User: A lone tryptophan lies in the site this nanobody addresses, on a DNA breaking-rejoining protein from Xanthomonadales.

Target sequence: MAVLLAMAGTASAADPACKTNFKQEGKFMTGRSFTTFDTVPGVNVSTAYKRIYAEGTKSGLRVASSDEKAGVISFEQPNGGVDFTGAKATLPWNVVIEAQGKKDVKITVTKTTPGGFSTSTDFQITSMCAVIDAAR

Starting nanobody: QVKLQQSGGGLVQPGGSLRLSCAASESITGSYEMGWYRQAPGNQRELVATIKSSGGTNYADSVKGRFTISRDNAKNTVYLQMNNLEPGDTAVYYCNLEITLTKLREDSYWGQGTQVTVSS

The predicted pose of the binder on its target:
């Protein structure tokens, strides 16, 4: 199901594609979903998968599930803080890596936050772009 | 486990001033952002002001020129100086801390809240 966000993040014409493609959906009090994508040239699905898998685990994410052939990695981000109700949150990340032509991949990253979880748009863009950049 | 202890607040007449404080229970290394949100009865919590560990500040339009956020790193404390208070500033003010742990991880913490009441 392809539901596109009604609201795009702030970007300029000189920004990298992962920033200009960034979108957020939802509301602070009920939960938000963040999505971006970019094409990474000169790398296949298997190589991108291995690089993103390594970056995620090195940076403290836990692999919840993955399938290299399908180009899919689901991470969970542990959180040492709390939402507005005092409950600790684990933030899901989903990464989809798709072959694009013979030599490239398209990488889509999605992350969600629960209601009341405060986060900056800059950090979401930077962190999600870092996952895509790990494949380069 | 970082805890945020808020202080300040109270009842003041329109045009008056208050200073809110938010002290972190331990020193925060690396990149972080602290600030205040406020919530009036029946409304959603809204951003008031933030300050980054780098020093950059941001204010909601409704408080620009009247409120000032500042930081004392030695005390792990952020302050909100509120001047020329209006009845519309009446709310519970919550301190927030967002800490960057790795390039992919952040944590978020909330203070207990403090009531600010502006009434004539």
């Amino acid at each position: 199901m392809a539901v596109l966000l009604a609201m795009a993040g702030t970007a300029s014409a000189a920004d990298p594609a992962c920033k200009t493609n960034f979108k957020q959906e939802g509301k602070f009090m009920t939960g938000r979903s963040f999505t971006t994508f970019d094409t990474v040239p000169g790398v296949n699905v298997s190589t991108a998968y291995k690089r993103i898998y390594a970056e995620g685990t090195k940076s403290g994410l836990r692999v919840a599930s993955s399938d290299e052939k399908a180009g899919v990695i689901s991470f969970e981000q542990p959180n040492g803080g709390v939402d507005f109700t005092g409950a600790k949150a684990t933030l899901p990340w989903n990464v989809v890596i798709e072959a694009q032509g013979k030599k490239d991949v398209k990488i889509t990253v999605t992350k969600t936050t629960p209601g009341g979880f405060s986060t900056s748009t800059d950090f979401q863009i930077t962190s999600m772009c870092a996952v895509i950049d790990a494949a380069r | 486990q970082v805890k945020l202890q808020q202080s300040g607040g109270g009842l003041v007449q329109p045009g008056g001033s208050l200073r809110l404080s938010c002290a972190a229970s331990e020193s925060i290394t690396g990149s972080y952002e602290m600030g205040w949100y406020r919530q009036a009865p029946g409304n959603q919590r809204e951003l008031v002001a933030t300050i980054k560990s780098s020093g950059g500040t941001n204010y909601a339009d409704s408080v620009k020129g009247r409120f000032t956020i500042s930081r004392d790193n030695a005390k792990n404390t952020v302050y909100l100086q509120m001047n020329n208070l209006e009845p519309g500033d009446t709310a519970v003010y919550y301190c927030n801390l967002e800490i960057t742990l790795t390039k992919l991880r952040e944590d978020s913490y909330w203070g207990q809240g403090t009531q600010v009441t502006v009434s004539s």

How do they meet?

Model: Mainly through the binder's CDR3 loop, whose Leu104 rests against that tryptophan, the target's Trp93. Numbering is sequential along each chain, not an antibody scheme. Every structure and outcome here comes from computation, with no experiment behind it.

User: What does Glu98Ser/Asp107Ser/Ser108Thr do to the binder?

Model: The prediction is essentially unchanged, so the start remains the running best. Ser98 keeps the target's Ser118 but loses Thr119. Ser107 gives up a hydrogen bond to the target's Gly80 backbone while Thr108 makes one, perhaps compensating.

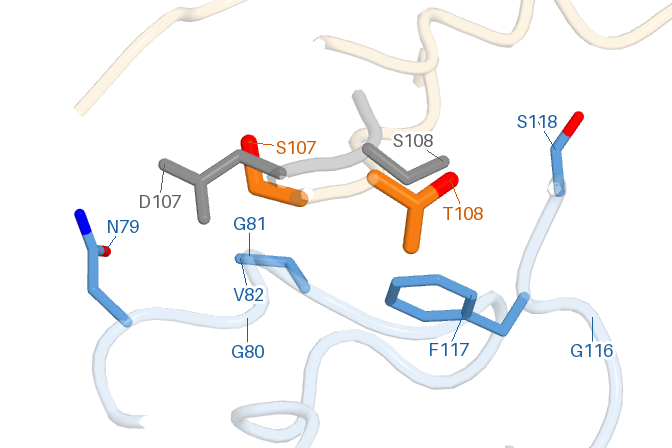
Ser108Thr and Asp107Ser near target Gly80, Val82 and Phe117, with old side chains gray, new ones orange and target residues blue. These views use one predicted model apiece and draw its polar contacts as dashes; the discussion ignores those that don't recur across predictions.

User: And Thr100Ile/Lys103Arg/Leu104Pro?

Model: A large predicted loss, with no reliable pose to inspect. Leu104 had filled a mostly hydrophobic pocket including the target's Leu61, Trp93 and Val131. Proline is shorter and constrains the backbone, making it a plausible but unproven cause.

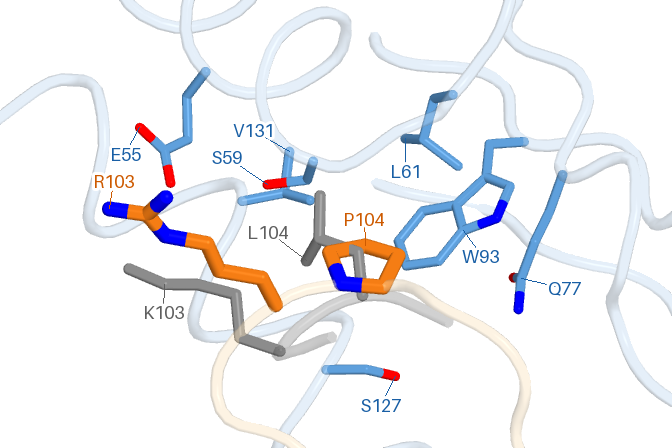
Leu104Pro and Lys103Arg beside target Glu55, Leu61 and Trp93.

User: What about Gly30Arg/Arg105Val?

Model: This is a predicted gain and becomes the running best. Position 30 has no stable target contact either way. Val105 retains the target's Gln77 but drops arginine's contacts with Gly60 and Pro78, while binder Asp107 bonds to the target's Gly81 backbone. These changes don't clearly explain the gain.

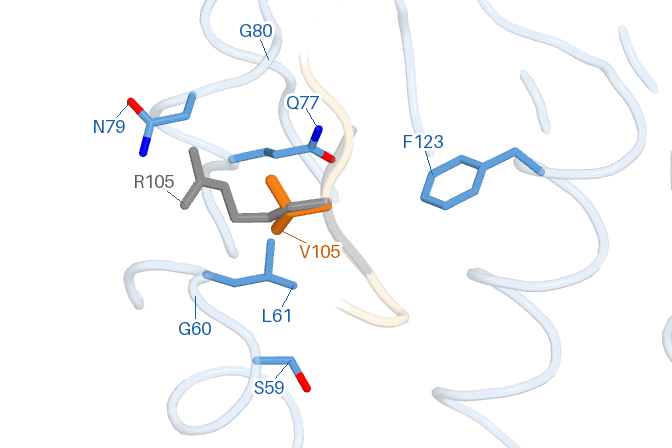
Arg105Val near target Gly60 and Gln77.

User: How does Val105Arg/Glu106Ser compare?

Model: It comes out level in the prediction and is not kept. Arg105 regains its hydrogen bond to the target's Pro78 backbone, while Ser106 loses glutamate's bond to Thr119. The effects may offset each other.

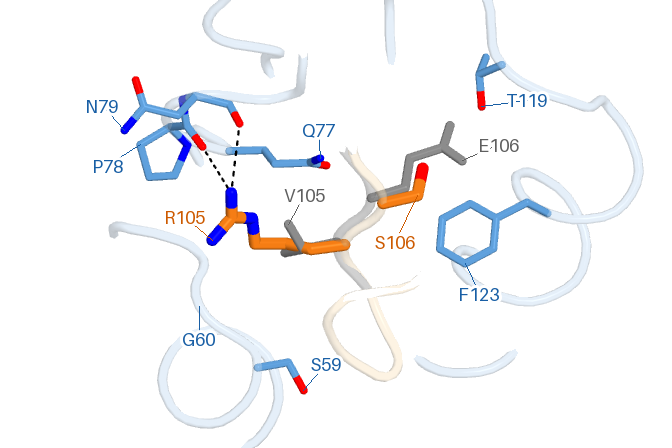
Glu106Ser and Val105Arg among target Gln77, Pro78 and Thr119.

User: And Asp107Tyr/Ser108Asp?

Model: No real change is predicted, so the running best stays. Tyr107 lies along the target's Pro78 to Gly80 instead of bonding to Gly81, and Asp108 bonds to the target's Ser118 backbone. Meanwhile, binder Lys52 loses its salt bridge to the target's Asp122.

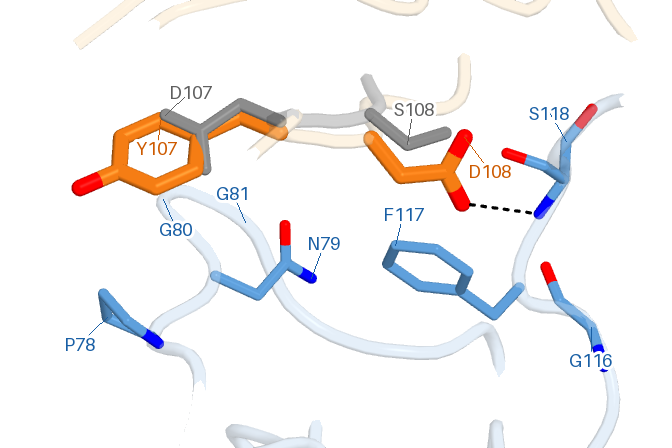
Ser108Asp and Asp107Tyr near target Pro78, Gly80 and Ser118.

User: What happens with Lys103His/Ser108Tyr?

Model: The variant is dropped as a predicted loss. Tyr108 lies against the target's Phe117, Ser118 and Thr119, where serine made little contact. However, the mostly uncharged His103 only hydrogen-bonds to the target's Glu55, replacing a salt bridge, and binder Leu104 slips off Trp93. Those changes may outweigh the added packing.

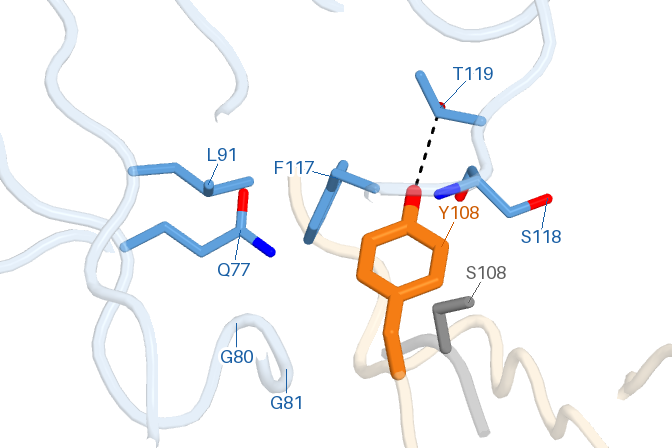
Ser108Tyr beside target Phe117, Ser118 and Thr119.

User: And Lys103Trp/Val105Arg?

Model: The predicted loss is large, and no dependable pose emerges. Arginine has been tolerated at 105, so suspicion falls on the bulky, neutral Trp103, which cannot form a salt bridge with the target's Glu55.

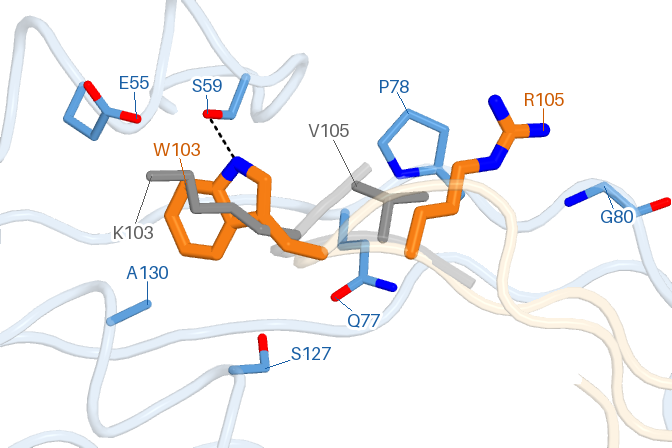
Lys103Trp and Val105Arg near target Glu55 and Gln77.

User: What comes of Thr100Pro/Asp107Ser/Ser108Tyr?

Model: A predicted gain, and all three mutations carry forward. Pro100 keeps threonine's contact with the target's Phe123 and may stiffen the loop. Ser107 only grazes the target's Gly80 and Gly81, while Tyr108 covers Phe117 to Thr119, this time with binder Lys103 intact. In this design, binder Glu106 hydrogen-bonds to the target's Gln77, Thr119 and Gln124 and pairs with Lys111. No single mutation can take the credit.

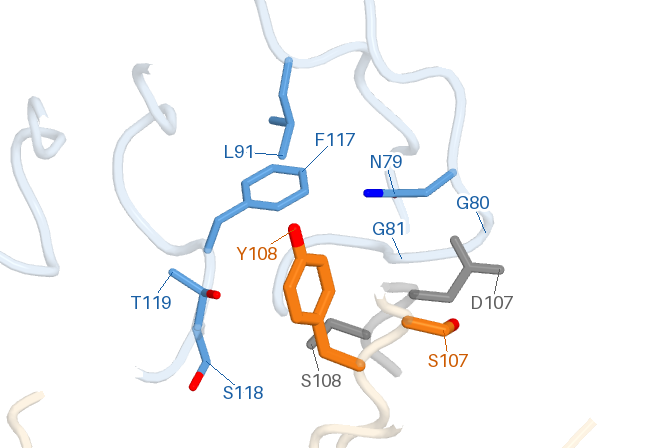
Ser108Tyr and Asp107Ser near target Gly80, Phe117 and Thr119.

User: How does Glu98Tyr/Val105Asn/Glu106Trp fare?

Model: It brings a large predicted loss. Tyr98 bonds along the target's Ser118 to Ser120, and Asn105 bonds to Gln77. But Trp106 forfeits glutamate's links to the target's Lys111, Thr119 and Gln124, which the new bonds apparently cannot replace.

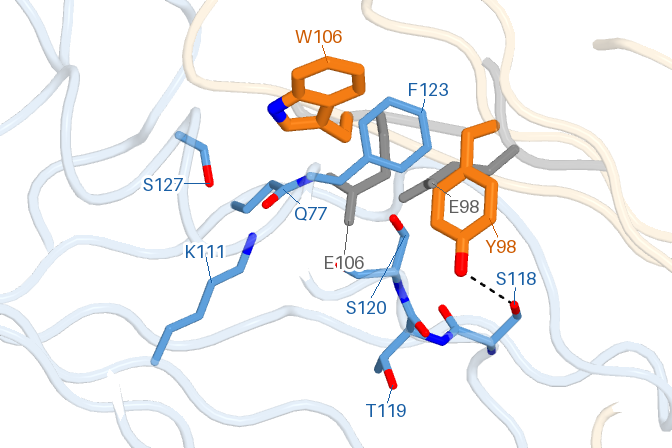
Glu106Trp and Glu98Tyr around target Lys111, Thr119 and Phe123.

User: And Glu33Gln/Glu106Arg?

Model: Here too the predicted loss is large. Gln33 loses touch with the target's Ser120. Arg106 keeps only Phe123 on the target, and its positive charge probably suits the neighborhood of Lys111 poorly.

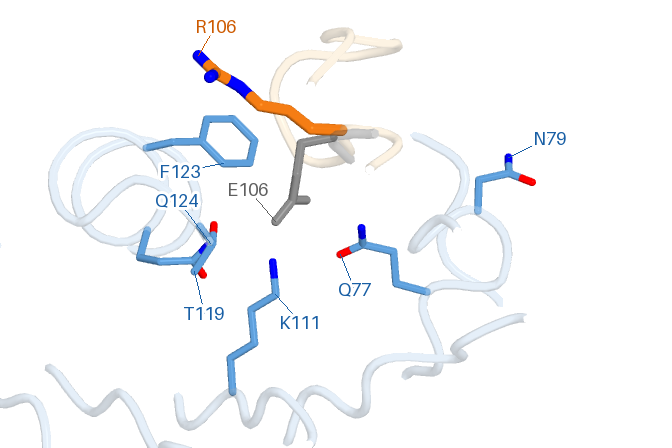
Glu106Arg near target Lys111, Phe123 and Gln124.

User: What about Thr102Arg/Leu104Phe/Glu106Pro?

Model: That gives a predicted loss. Arg102 bonds to the backbone of the target's Lys58 rather than Ser59, and Phe104 stays in the pocket, reaching Gly56 and Ala130 as well. Pro106 has none of glutamate's polar contacts, so phenylalanine itself may not be at fault.

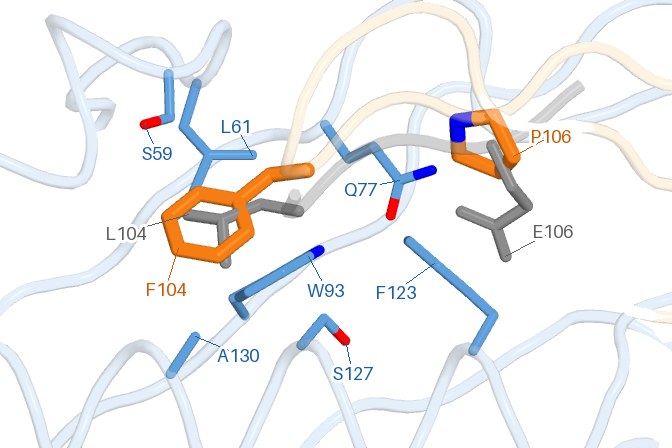
Leu104Phe and Glu106Pro near target Leu61, Trp93 and Phe123.

User: And Tyr32Arg/Lys103Arg/Glu106Thr?

Model: A loss is predicted. Arg103 preserves the salt bridge to the target's Glu55, and Arg32 keeps Phe123 but leaves Asp122. The likelier cost is Thr106, which is short, uncharged and makes none of glutamate's bonds.

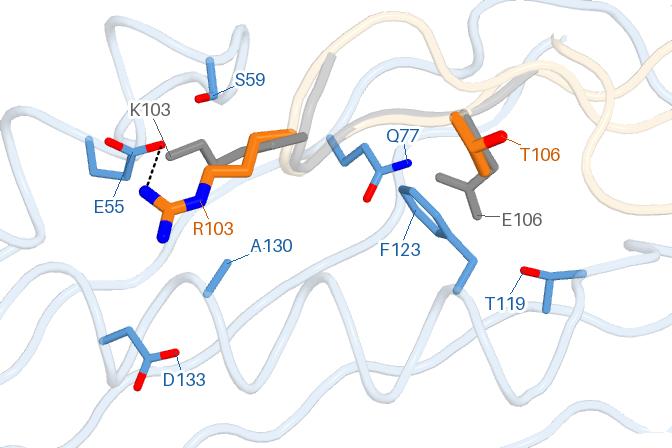
Glu106Thr and Lys103Arg near target Glu55, Thr119 and Phe123.

User: What does Leu104Lys/Glu106Asp/Tyr108Leu give?

Model: A large predicted loss, without a trustworthy pose. Lysine would put a charge in the hydrophobic pocket, aspartate has less reach than glutamate, and leucine lacks tyrosine's ring. Any of them could contribute.

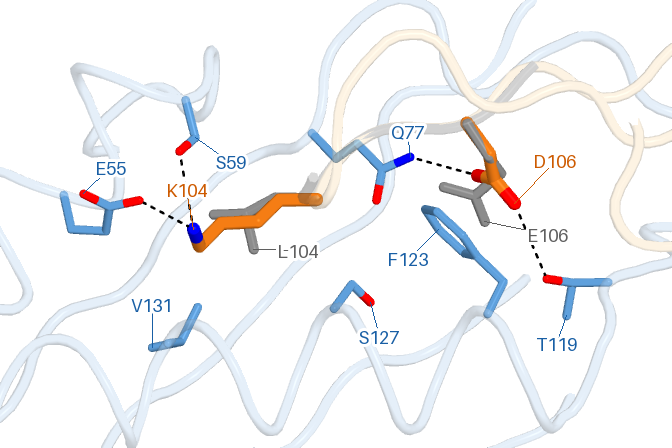
Leu104Lys and Glu106Asp near target Glu55, Thr119 and Val131.

User: And Glu106Leu/Ser107Glu/Tyr108Asp?

Model: The result is a predicted loss. Leu106 still touches the target's Phe123 but lacks the polar bonds, suggesting that hydrophobic contact alone is not enough there. Glu107 meets the target's Gly81, while Asp108 retains only Ser118 from tyrosine's patch.

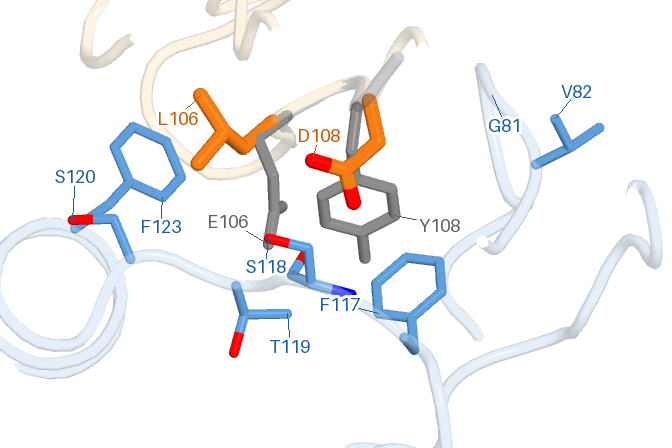
Glu106Leu and Tyr108Asp beside target Phe117, Ser118 and Phe123.

User: How about Tyr32Gly/Met34Ala/Asn58Asp?

Model: A predicted gain makes this the running best. Gly32 gives up tyrosine's contacts with the target's Asp122 and Phe123, and positions 34 and 58 have no stable target contact before or after. The contacts don't explain it, though smaller CDR1 side chains might let the loops settle differently.

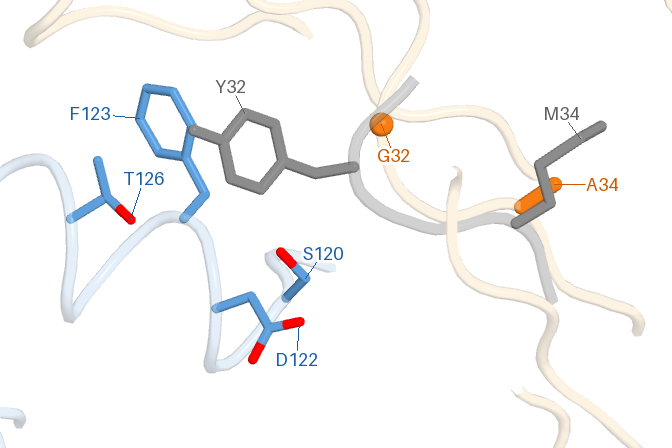
Tyr32Gly and Met34Ala with target Asp122 and Phe123.

User: And Val105Met/Glu106Arg?

Model: This variant shows a predicted loss. Met105 adds contact with the target's Leu61, but Arg106 loses the links to Lys111, Thr119 and Gln124, and binder Ser107 leaves the target's Gly80 and Gly81. The charge reversal is again the likely cost.

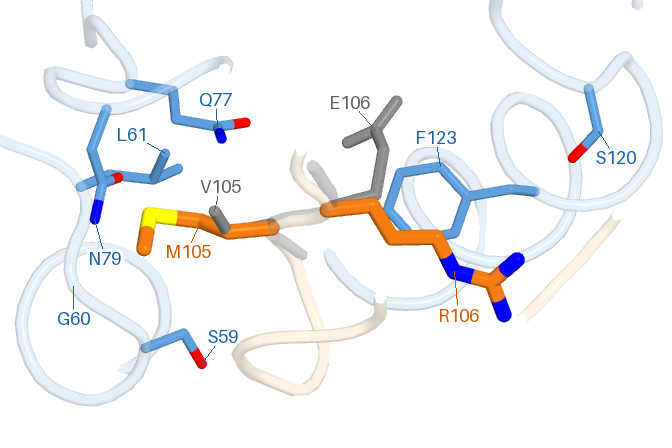
Glu106Arg and Val105Met near target Leu61, Gln77 and Phe123.

User: What follows from Thr102Lys/Leu104Ala/Glu106Ser?

Model: A large loss is predicted. Lys102 lacks threonine's hydrogen bond to the target's Ser59 backbone. Ala104 still touches the target's Leu61 and Trp93 but no longer reaches Glu55, Ser127 or Val131, and Ser106 keeps only Phe123. Several anchors seem to weaken together.

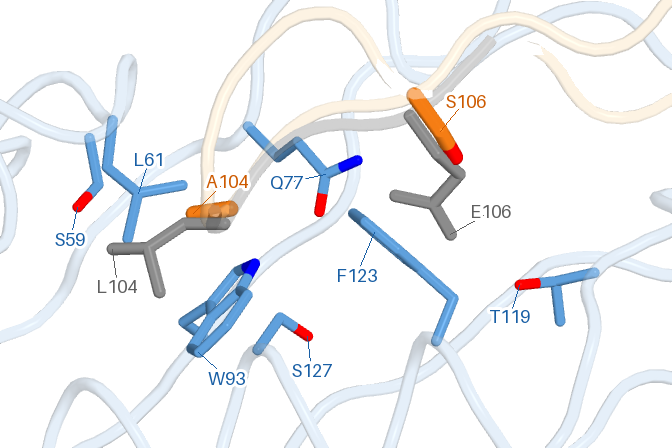
Leu104Ala and Glu106Ser near target Leu61, Trp93 and Phe123.

User: And Thr102His/Val105Tyr?

Model: It ends in a large predicted loss. His102 loses the hydrogen bond to the target's Ser59, and Tyr105 keeps Gln77 but not Gly60. Between them, binder Leu104 parts from the target's Trp93, suggesting that these rings unseat the loop's tip.

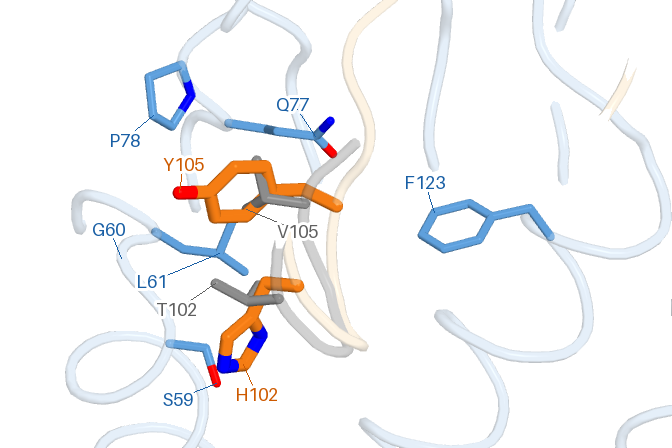
Val105Tyr and Thr102His near target Ser59, Gly60 and Gln77.

User: Which design is best overall?

Model: The one carrying Gly30Arg/Tyr32Gly/Met34Ala/Asn58Asp/Thr100Pro/Arg105Val/Asp107Ser/Ser108Tyr, a large predicted gain over the start with a confidently modelled interface.

Final nanobody: QVKLQQSGGGLVQPGGSLRLSCAASESITRSGEAGWYRQAPGNQRELVATIKSSGGTDYADSVKGRFTISRDNAKNTVYLQMNNLEPGDTAVYYCNLEIPLTKLVESYYWGQGTQVTVSS

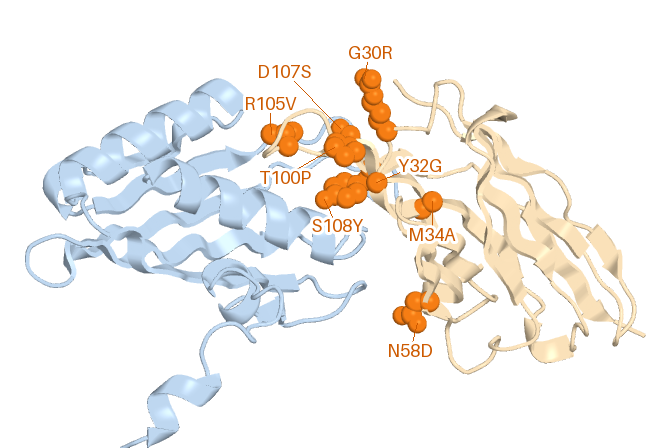
The whole final complex, with the target pale blue, the binder pale orange and side chains that differ from the start as orange spheres.

User: What does this target want from a binder?

Model: The predictions favor a CDR3 with hydrophobic Leu104 in the target's Trp93 pocket, positive Lys103 against Glu55, and small Thr102 bonding to the Ser59 backbone. They also favor Glu106, reaching the target's Lys111, Gln77, Thr119 and Gln124. Serine there is tolerated in an earlier variant, but once that network forms, every variant replacing it is a predicted loss.

In support, binder Pro100 meets the target's Phe123, compact Val105 meets Gln77, and Tyr108 covers Phe117 to Thr119. Outside CDR3, binder Lys52 pairs with the target's Asp122, and Trp110 rests on Phe28 and Phe84.

The predictions argue against proline, alanine or a charge at binder position 104, losing the positive charge at 103, shortening or reversing the charge of Glu106, and placing rings at both 102 and 105. Since mutations always come in groups here, each preference is an inference.